The binder covered a methionine-rich surface of strands and loops on the TfoX N-terminal domain-containing protein from Microbacterium.

Target sequence: MAYDEELADRIRAYAPVSDDATEMKMFGGIAWMLRGHMYAGITRSSLMVPVGRDGMDEAIARGAKPMTMGSKTMAGFVTVDDPTDEQLAEWIGASVERVAQLPPKEKNPKRATA

Starting binder, a helical minibinder of 89 residues: QERLFRFFADPERIERYGRLFDRSYERARELGDPNAEEYYERAQLAVWRMLNDPEAERHFERFFELIERIMTDPEAWEDLRRLADRVLQ

Structure prediction before any mutation:
């Protein structure tokens, strides 16, 4: 199973240039990570953006769709089908900005803070 | 045992498990399982949930343990379906 490699190349044009930014291939898909947090992905041919459960209403109001699997919704994730370059810039830029404000994930889990 | 974060620090392990799961999907299709494609998508989404939800990420060790067994144990395939559904709930 493969993801849309042309879309992946387009997403890379908007990815931050940073030592803390990586790509992760996983189970037929690809995810873009910043400081251990996912900010974008591809499932088949759609842009996927993690927005958090609390971010769903705003994302839908901005034109994204809830990510679904059959009749089930995957809360905290939205998709954008056939994104334009403007949509890629806007969605990826906002997601990167949001993720950049989160504490970096450490190699050891933060159980000491919990 | 190994921490979830260390799984993400080892991309070779993630890629190995991904290839093993891809082979199991191809075999399920060859055997005519009508739900193979939908189940493959559920497993992918479960991994994405576990990457983004601290409450869900504790399931990674069990998830990959099942993947190691799915080529030889039909019960592991069914257990993986149930785990993926629980993660996506």
């Amino acid at each position: 199973m493969a993801y849309d490699e042309e879309l992946a190349d387009r997403i890379r044009a908007y990815a931050p240039v940073s030592d803390d930014a990586t790509e992760m291939k996983m189970f037929g898909g690809i995810a873009w990570m910043l400081r251990g947090h996912m900010y974008a992905g591809i499932t088949r041919s759609s842009l996927m953006v993690p927005v958090g459960r609390d971010g769903m209403d705003e994302a839908i109001a901005r034109g994204a769709k809830p990510m679904t699997m059959g009749s089930k919704t995957m809360a905290g994730f939205v998709t954008v089908d056939d994104p334009t370059d403007e949509q890629l810039a806007e969605w990826i830029g906002a997601s990167v900005e949001r993720v950049a404000q989160l504490p970096p994930k450490e190699k050891n889990p933060k159980r000491a803070t919990a | 045992q190994e921490r979830l974060f260390r799984f993400f620090a080892d991309p070779e392990r993630i890629e190995r498990y991904g290839r093993l799961f891809d082979r199991s999907y191809e075999r399920a299709r060859e055997l005519g399982d009508p739900n193979a494609e939908e189940y493959y998508e559920r497993a992918q989404l479960a991994v994405w949930r576990m990457l983004n939800d601290p409450e869900a990420e504790r399931h990674f060790e069990r998830f990959f343990e099942l993947i190691e067994r799915i080529m030889t144990d039909p019960e592991a395939w069914e257990d993986l379906r149930r785990l993926a559904d629980r993660v996506l709930q």

Binder helix 3 lay across this surface, with W48 against target M26, M38, I42, T43 and M48, while side chains from helices 2, 3 and 4 gathered around the target's loop residue F27. All structures and outcomes here were computed predictions, not laboratory measurements. Below, residues belong to the binder unless marked as the target's.

The first candidate carried R6N and R49Q, and next to the starting design it was predicted to bind about equally well. Q49 still rested on target M74 and removed a positive charge near target R53, but gave up a hydrogen bond to the backbone of target A75. These effects may have cancelled. Position 6 only grazed the target either way, and neither swap was kept.

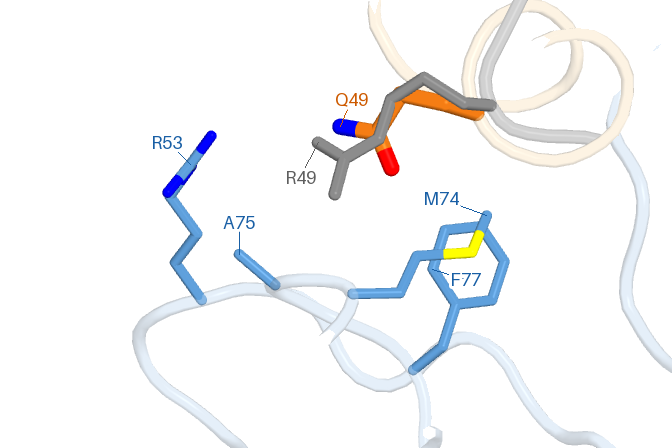
R49Q near target R53, M74 and A75, with the old side chain gray, the new one orange and target residues blue. These views use one predicted model apiece and draw its polar contacts as dashes; the text goes by what most predictions agree on, which may be fewer bonds.

In the G18T and W48F candidate, the modelled interaction was greatly strengthened. Where glycine had hardly reached target F27, T18 hydrogen-bonded to its backbone. F48 kept most of the tryptophan's partners, left target I42 and added target G29, I30 and A31, suggesting a better fit for the smaller ring. Either swap could have driven the gain, which came despite a lost salt bridge between E37 and target R44. This became the best design so far.

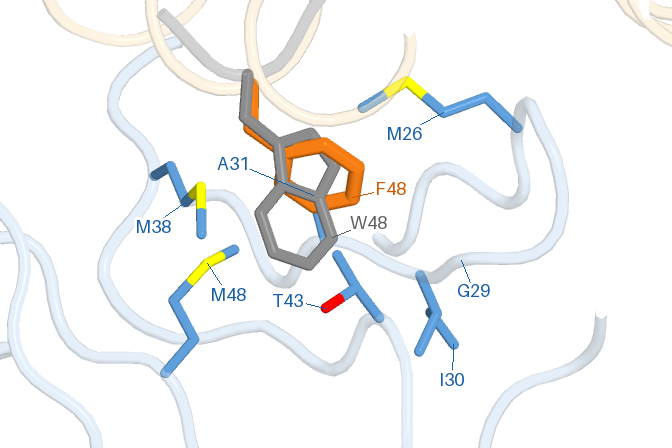
W48F among target M26, G29, I30, A31, M38, T43 and M48.

When F5Y, D53R and L88N were introduced, predicted binding declined sharply, and the binder could not be placed reliably. F5 had lain against target G36 and K105, and L88 against target M69 and M74. More polar side chains there, or a new positive charge near target R53, may have been responsible. All three were dropped.

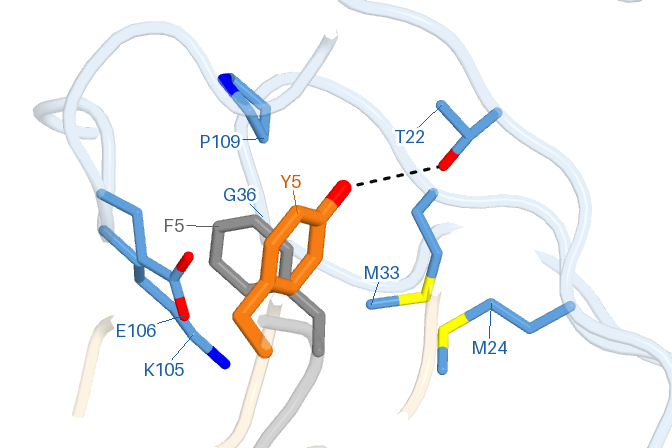
F5Y with target M24, G36, K105 and E106.

When Y17I plus Y40F was compared with the best design so far, the computed advantage went to the existing design. I17 made fuller contact with target F27, but F40 lost the tyrosine's contact with target M1 and, lacking a hydroxyl, its hydrogen bond to the target F27 backbone. T18's bond to that backbone also disappeared, so lost polar contacts plausibly outweighed the added packing.

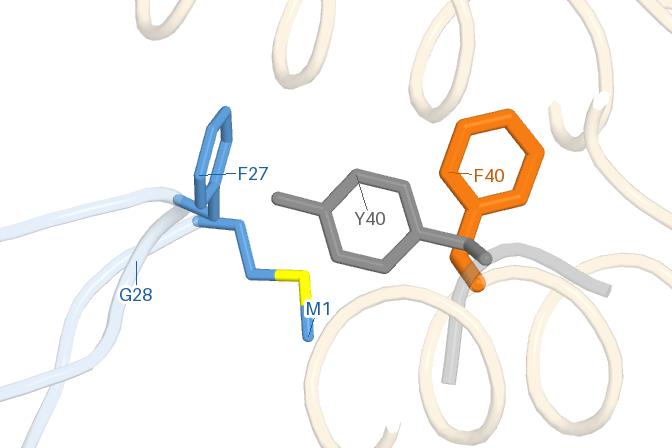
Y40F beside target M1, F27 and G28.

Next to the best design so far, the I14M candidate was predicted to bind worse and was set aside. Isoleucine had sat against target M26, whereas methionine only brushed target K25 and M26. Y40 and F63 gained packing against target F27 as F8 lost it. The stiffer, branched isoleucine may have suited this spot better.

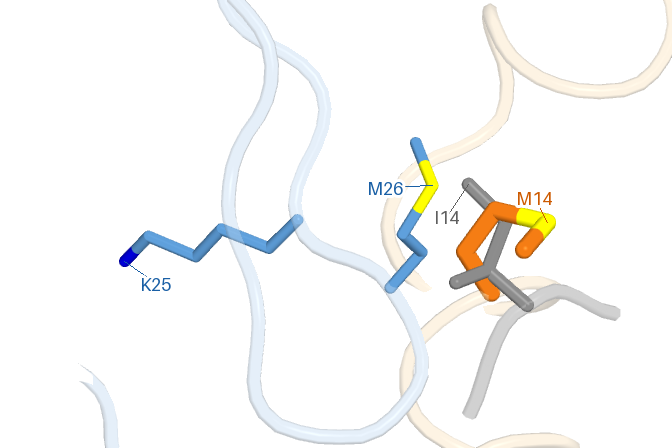
I14M beside target K25 and M26.

In the E37V and Q44Y candidate, the modelled interaction was greatly weakened, leaving no trustworthy arrangement of the complex. E37 had held no lasting contact, while Q44 had hydrogen-bonded to target R44 and the target F27 backbone. A bulky ring at 44 was therefore the likelier cause, though the two were only tested, and rejected, together.

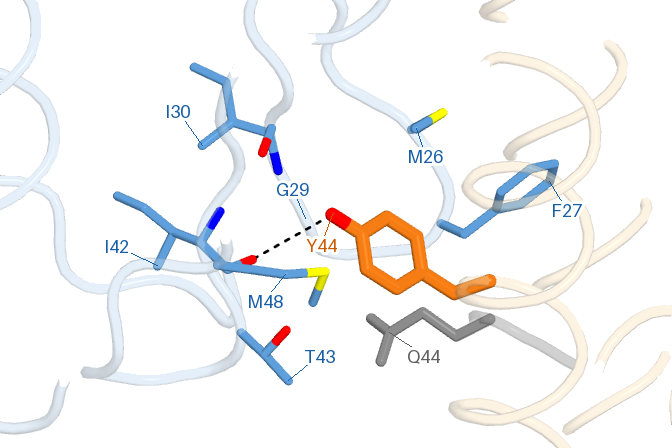
Q44Y among target F27, G29, I42 and T43.

When Y40D was introduced, predicted binding declined, so tyrosine stayed. Aspartate still touched target M1 but made no hydrogen bond to the target F27 backbone, and F48 slipped away from target G29 and I30. Both replacements at 40 had lacked that bond, suggesting that the position needed a hydroxyl with a long reach.

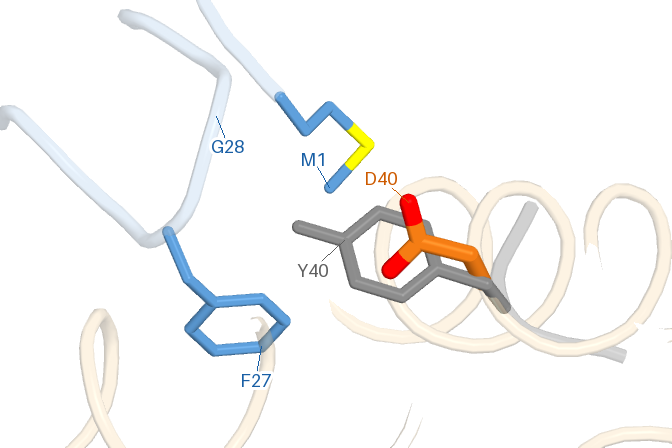
Y40D beside target M1, F27 and G28.

For Q44S with R49D versus the best design so far, the predictions heavily favored the existing design. With no dependable binding geometry, the new contacts were unknown. Serine may have been too short to reach the target F27 backbone, and aspartate, although opposite in charge to target R53, could not donate arginine's hydrogen bond to target A75.

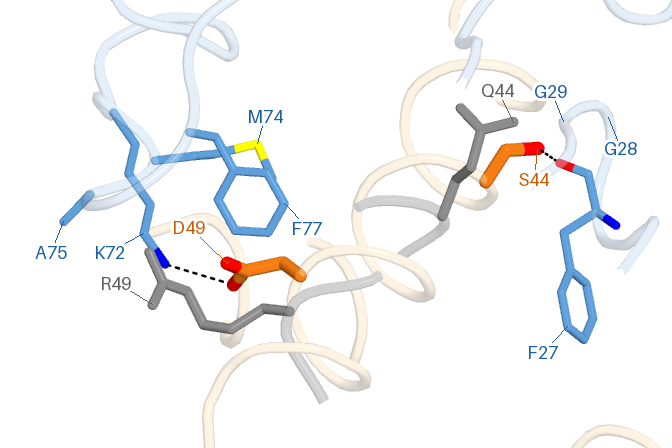
Q44S and R49D with target F27, G29, M74 and A75.

The F21V and I67W candidate was predicted to bind far worse than the best design so far and was discarded. Both positions still touched target F27, yet T18 lost its hydrogen bond there and F48 lost target G29 and I30. Shrinking one wall of the pocket around target F27 while enlarging another may have shifted the loop.

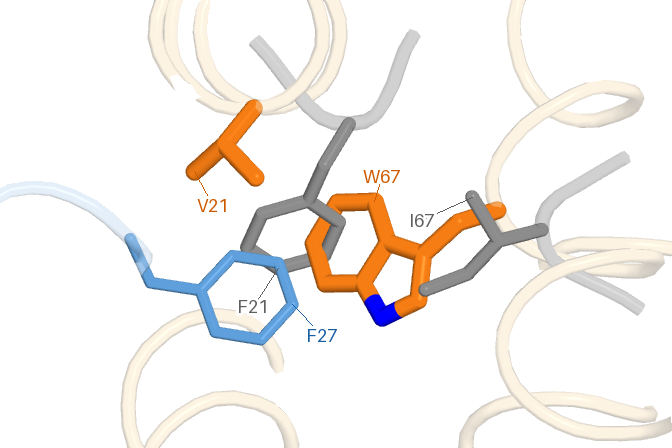
F21V and I67W around target F27.

In the A43V candidate, the computed interaction was strengthened, making it the best design so far. Alanine had no consistent target contact, valine only skimmed target F27, and F8 lost its contact with that residue. The contacts did not explain the gain, though valine might have firmed up the binder's own packing.

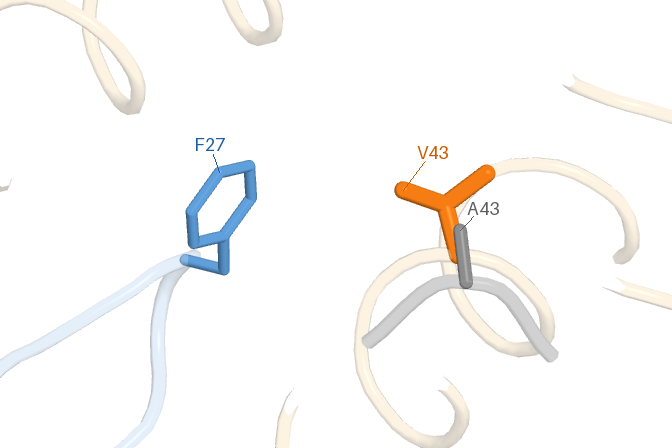
A43V beside target F27.

When A9P was introduced, predicted binding held about steady. Proline came just within reach of target M24, where alanine had made no regular contact, while F5 let go of target M24 and G36. This part of helix 1 seemed to tolerate some rearrangement, but the swap was not carried forward.

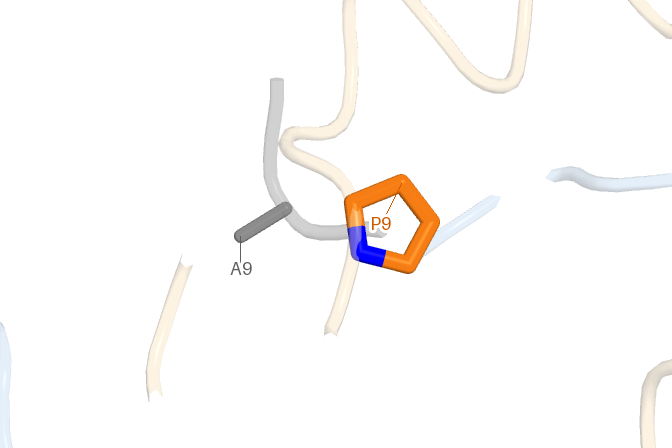
A9P, with the old binder laid onto the new pose and no target residue near enough to draw.

Between the R6A, Q44L and N52A candidate and the best design so far, a large predicted advantage lay with the latter. L44 touched target F27, G29 and T43, but could not make glutamine's hydrogen bond. A52 kept target M38 and F77 but lost target P50. Position 6 had no stable contact either way, so the other two swaps were the likelier causes.

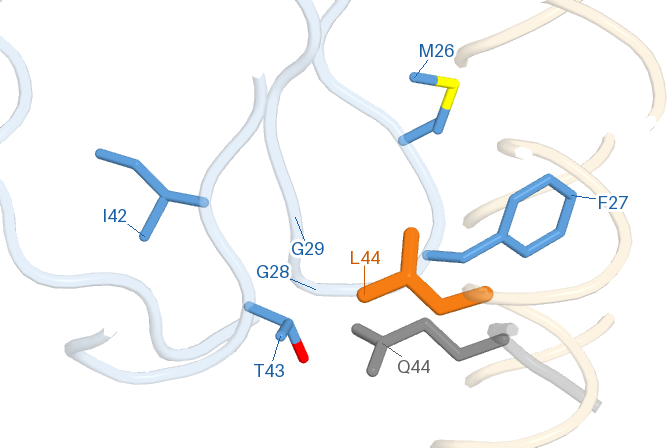
Q44L among target F27, G29, I42 and T43.

Next to the best design so far, the E2Q, F5K and L51W candidate was predicted to bind worse and was dropped. W51 added target M24 and M38 to leucine's partners, but K5 lost the phenylalanine's contacts with target M24, G36 and E106. Position 2 stayed off the interface. The lost ring at 5 or crowding at 51 may have been responsible.

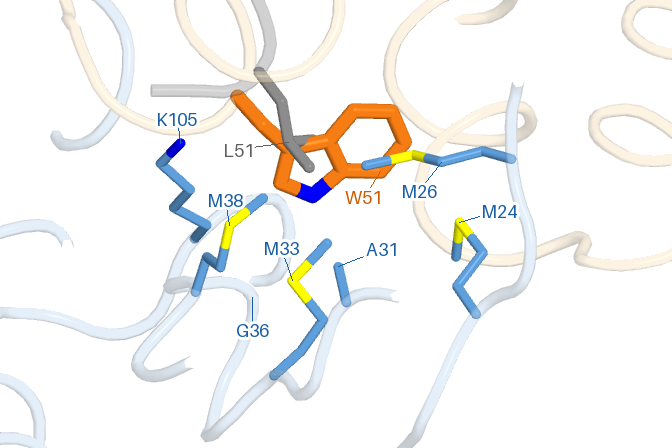
L51W among target M24, M26, M33, M38 and K105.

In the L45A, R49K and I70A candidate, the modelled interaction was strengthened, and all three swaps were carried forward. A45 retained only target M69 of leucine's methionine partners. K49 lay along target M74 and F77, losing the bond to target A75 but also the close approach to positively charged target R53. Position 70 made no lasting contact, and new packing joined E41, R42 and L51 to target M69, K72 and M38, respectively. Less repulsion or a closer seating of helix 3 may have helped, but no swap was isolated.

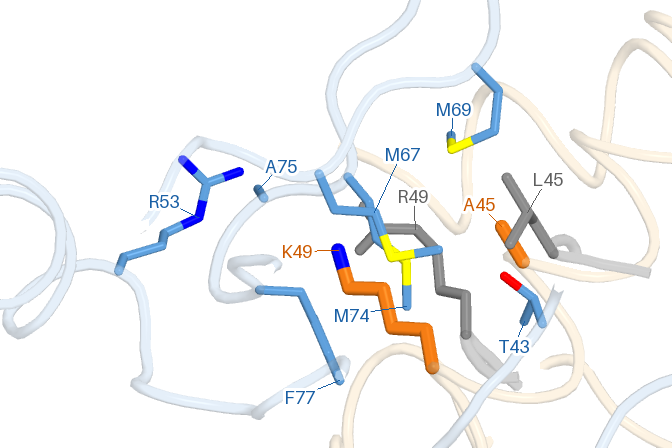
R49K and L45A near target R53, M69, M74, A75 and F77.

When F7Y, Q44L and R81K were introduced, predicted binding declined steeply, and none was kept. Positions 7 and 81 had no regular target contact. L44 rested on target G29 and T43, but the hydrogen bonds from both position 44 and Y40 to the target F27 backbone vanished. New bonds from E38 and R42 to target S71 and M69 apparently did not compensate.

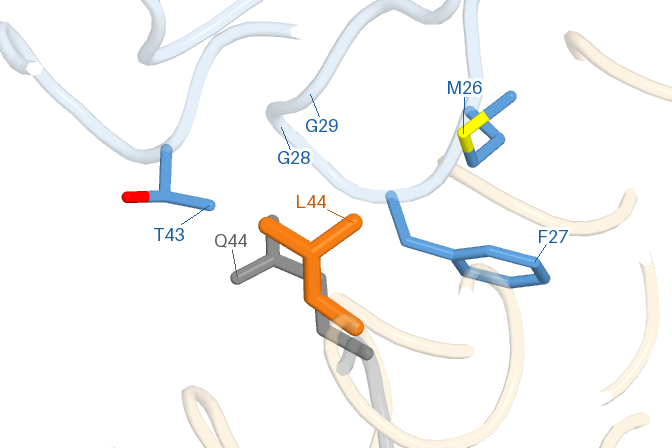
Q44L beside target F27, G29 and T43.

For F8L with I14M versus the best design so far, computed binding strongly favored the existing design. F8 had spanned target M24, M26 and F27, whereas leucine reached only the first. M14 kept target M26 and added target F27, but K49 lost target M74 and F77. The drop exceeded that of I14M alone on an earlier design, hinting that the ring at 8 mattered.

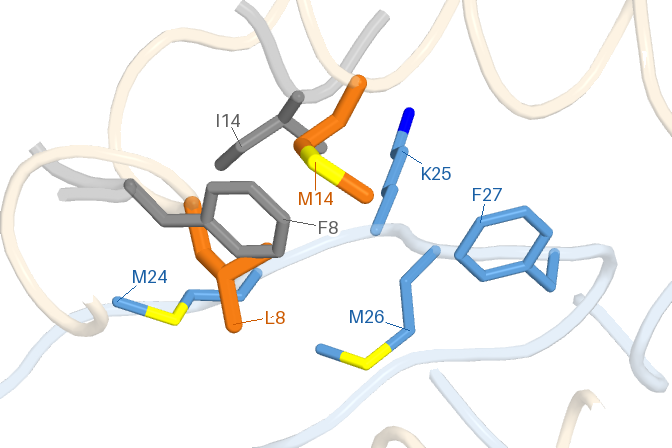
I14M and F8L beside target M24, K25, M26 and F27.

The D22E, Q44L and E65A candidate was predicted to bind far worse than the best design so far and was rejected. Positions 22 and 65 held no consistent contact before or after. L44 met only target G29, giving up target T43 and the bond to the target F27 backbone, which again pointed to position 44.

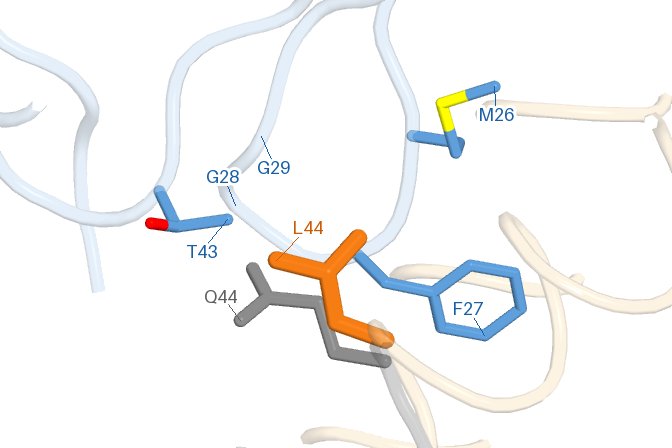
Q44L with target M26, F27, G29 and T43.

In the candidate with Q44L alone, the modelled interaction was greatly weakened, so glutamine stayed. Leucine kept the contact with target T43 but not the hydrogen bond to the target F27 backbone, and F48 lost target G29. This swap was thus sufficient for a large predicted loss, probably because a nonpolar side chain could not pair with the loop's polar backbone.

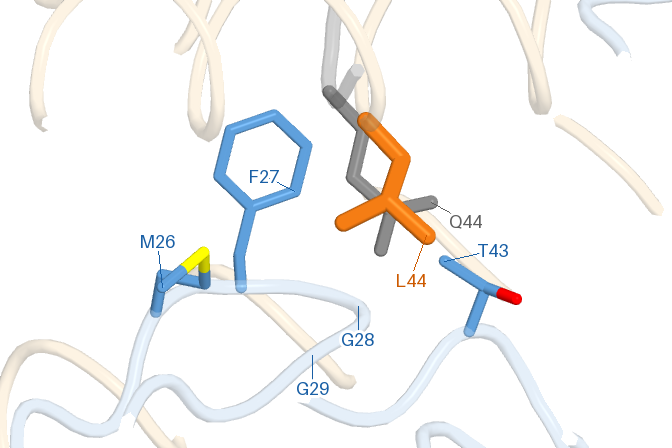
Q44L near target F27, G28, G29 and T43.

When I14M, N52A and T72G were introduced, predicted binding declined, and the swaps were dropped. M14 still lay against target M26, and position 72 remained off the interface. A52 touched target M38 and F77 but lost target P50 and asparagine's hydrogen bond to the target M38 backbone. That loss may have contributed, although I14M had already been unfavorable by itself.

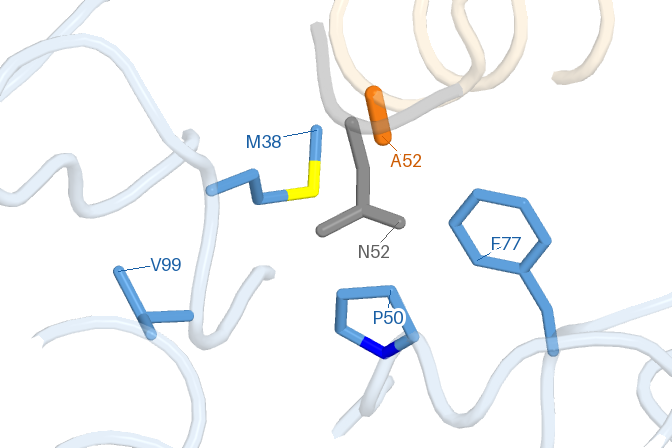
N52A among target M38, P50, F77 and V99.

The best design overall came from the fourteenth candidate. It carried G18T, A43V, L45A, W48F, R49K and I70A, and was predicted to bind far better than the start, with a confidently modelled interface.

Final binder: QERLFRFFADPERIERYTRLFDRSYERARELGDPNAEEYYERVQAAVFKMLNDPEAERHFERFFELIERAMTDPEAWEDLRRLADRVLQ

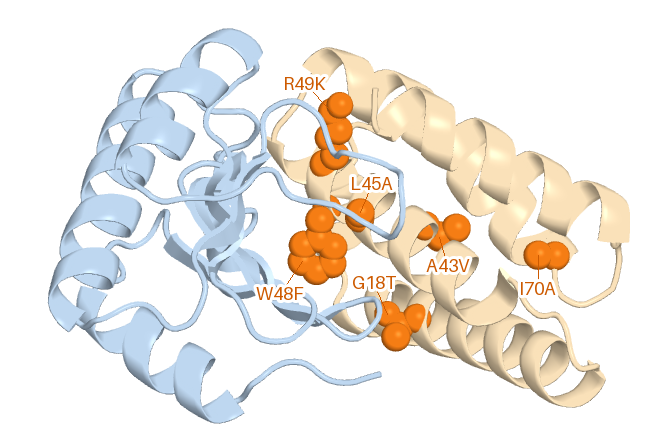
The final complex, with the target pale blue, the binder pale orange and the side chains that differ from the start as orange spheres.

The predictions favored a binder that held target F27 by both ring and backbone. F8, Y17, F21, V47, F64 and I67 enclosed the ring, while T18, Y40 and Q44 hydrogen-bonded to the backbone. Single swaps supported glutamine at 44 most strongly, along with tyrosine at 40, isoleucine at 14 and valine at 43. On the methionine-rich strands, the favored design placed hydrophobic F48 and L51 beside a hydrogen-bonding N52, with small A45, long K49 and nonpolar L88 toward target M69 and M74, though these positions were only tested in combinations. The predictions argued against stripping the hydrogen-bonding groups from 40 or 44 and, less certainly, against resizing the pocket around target F27 or making positions 5 and 88 more polar.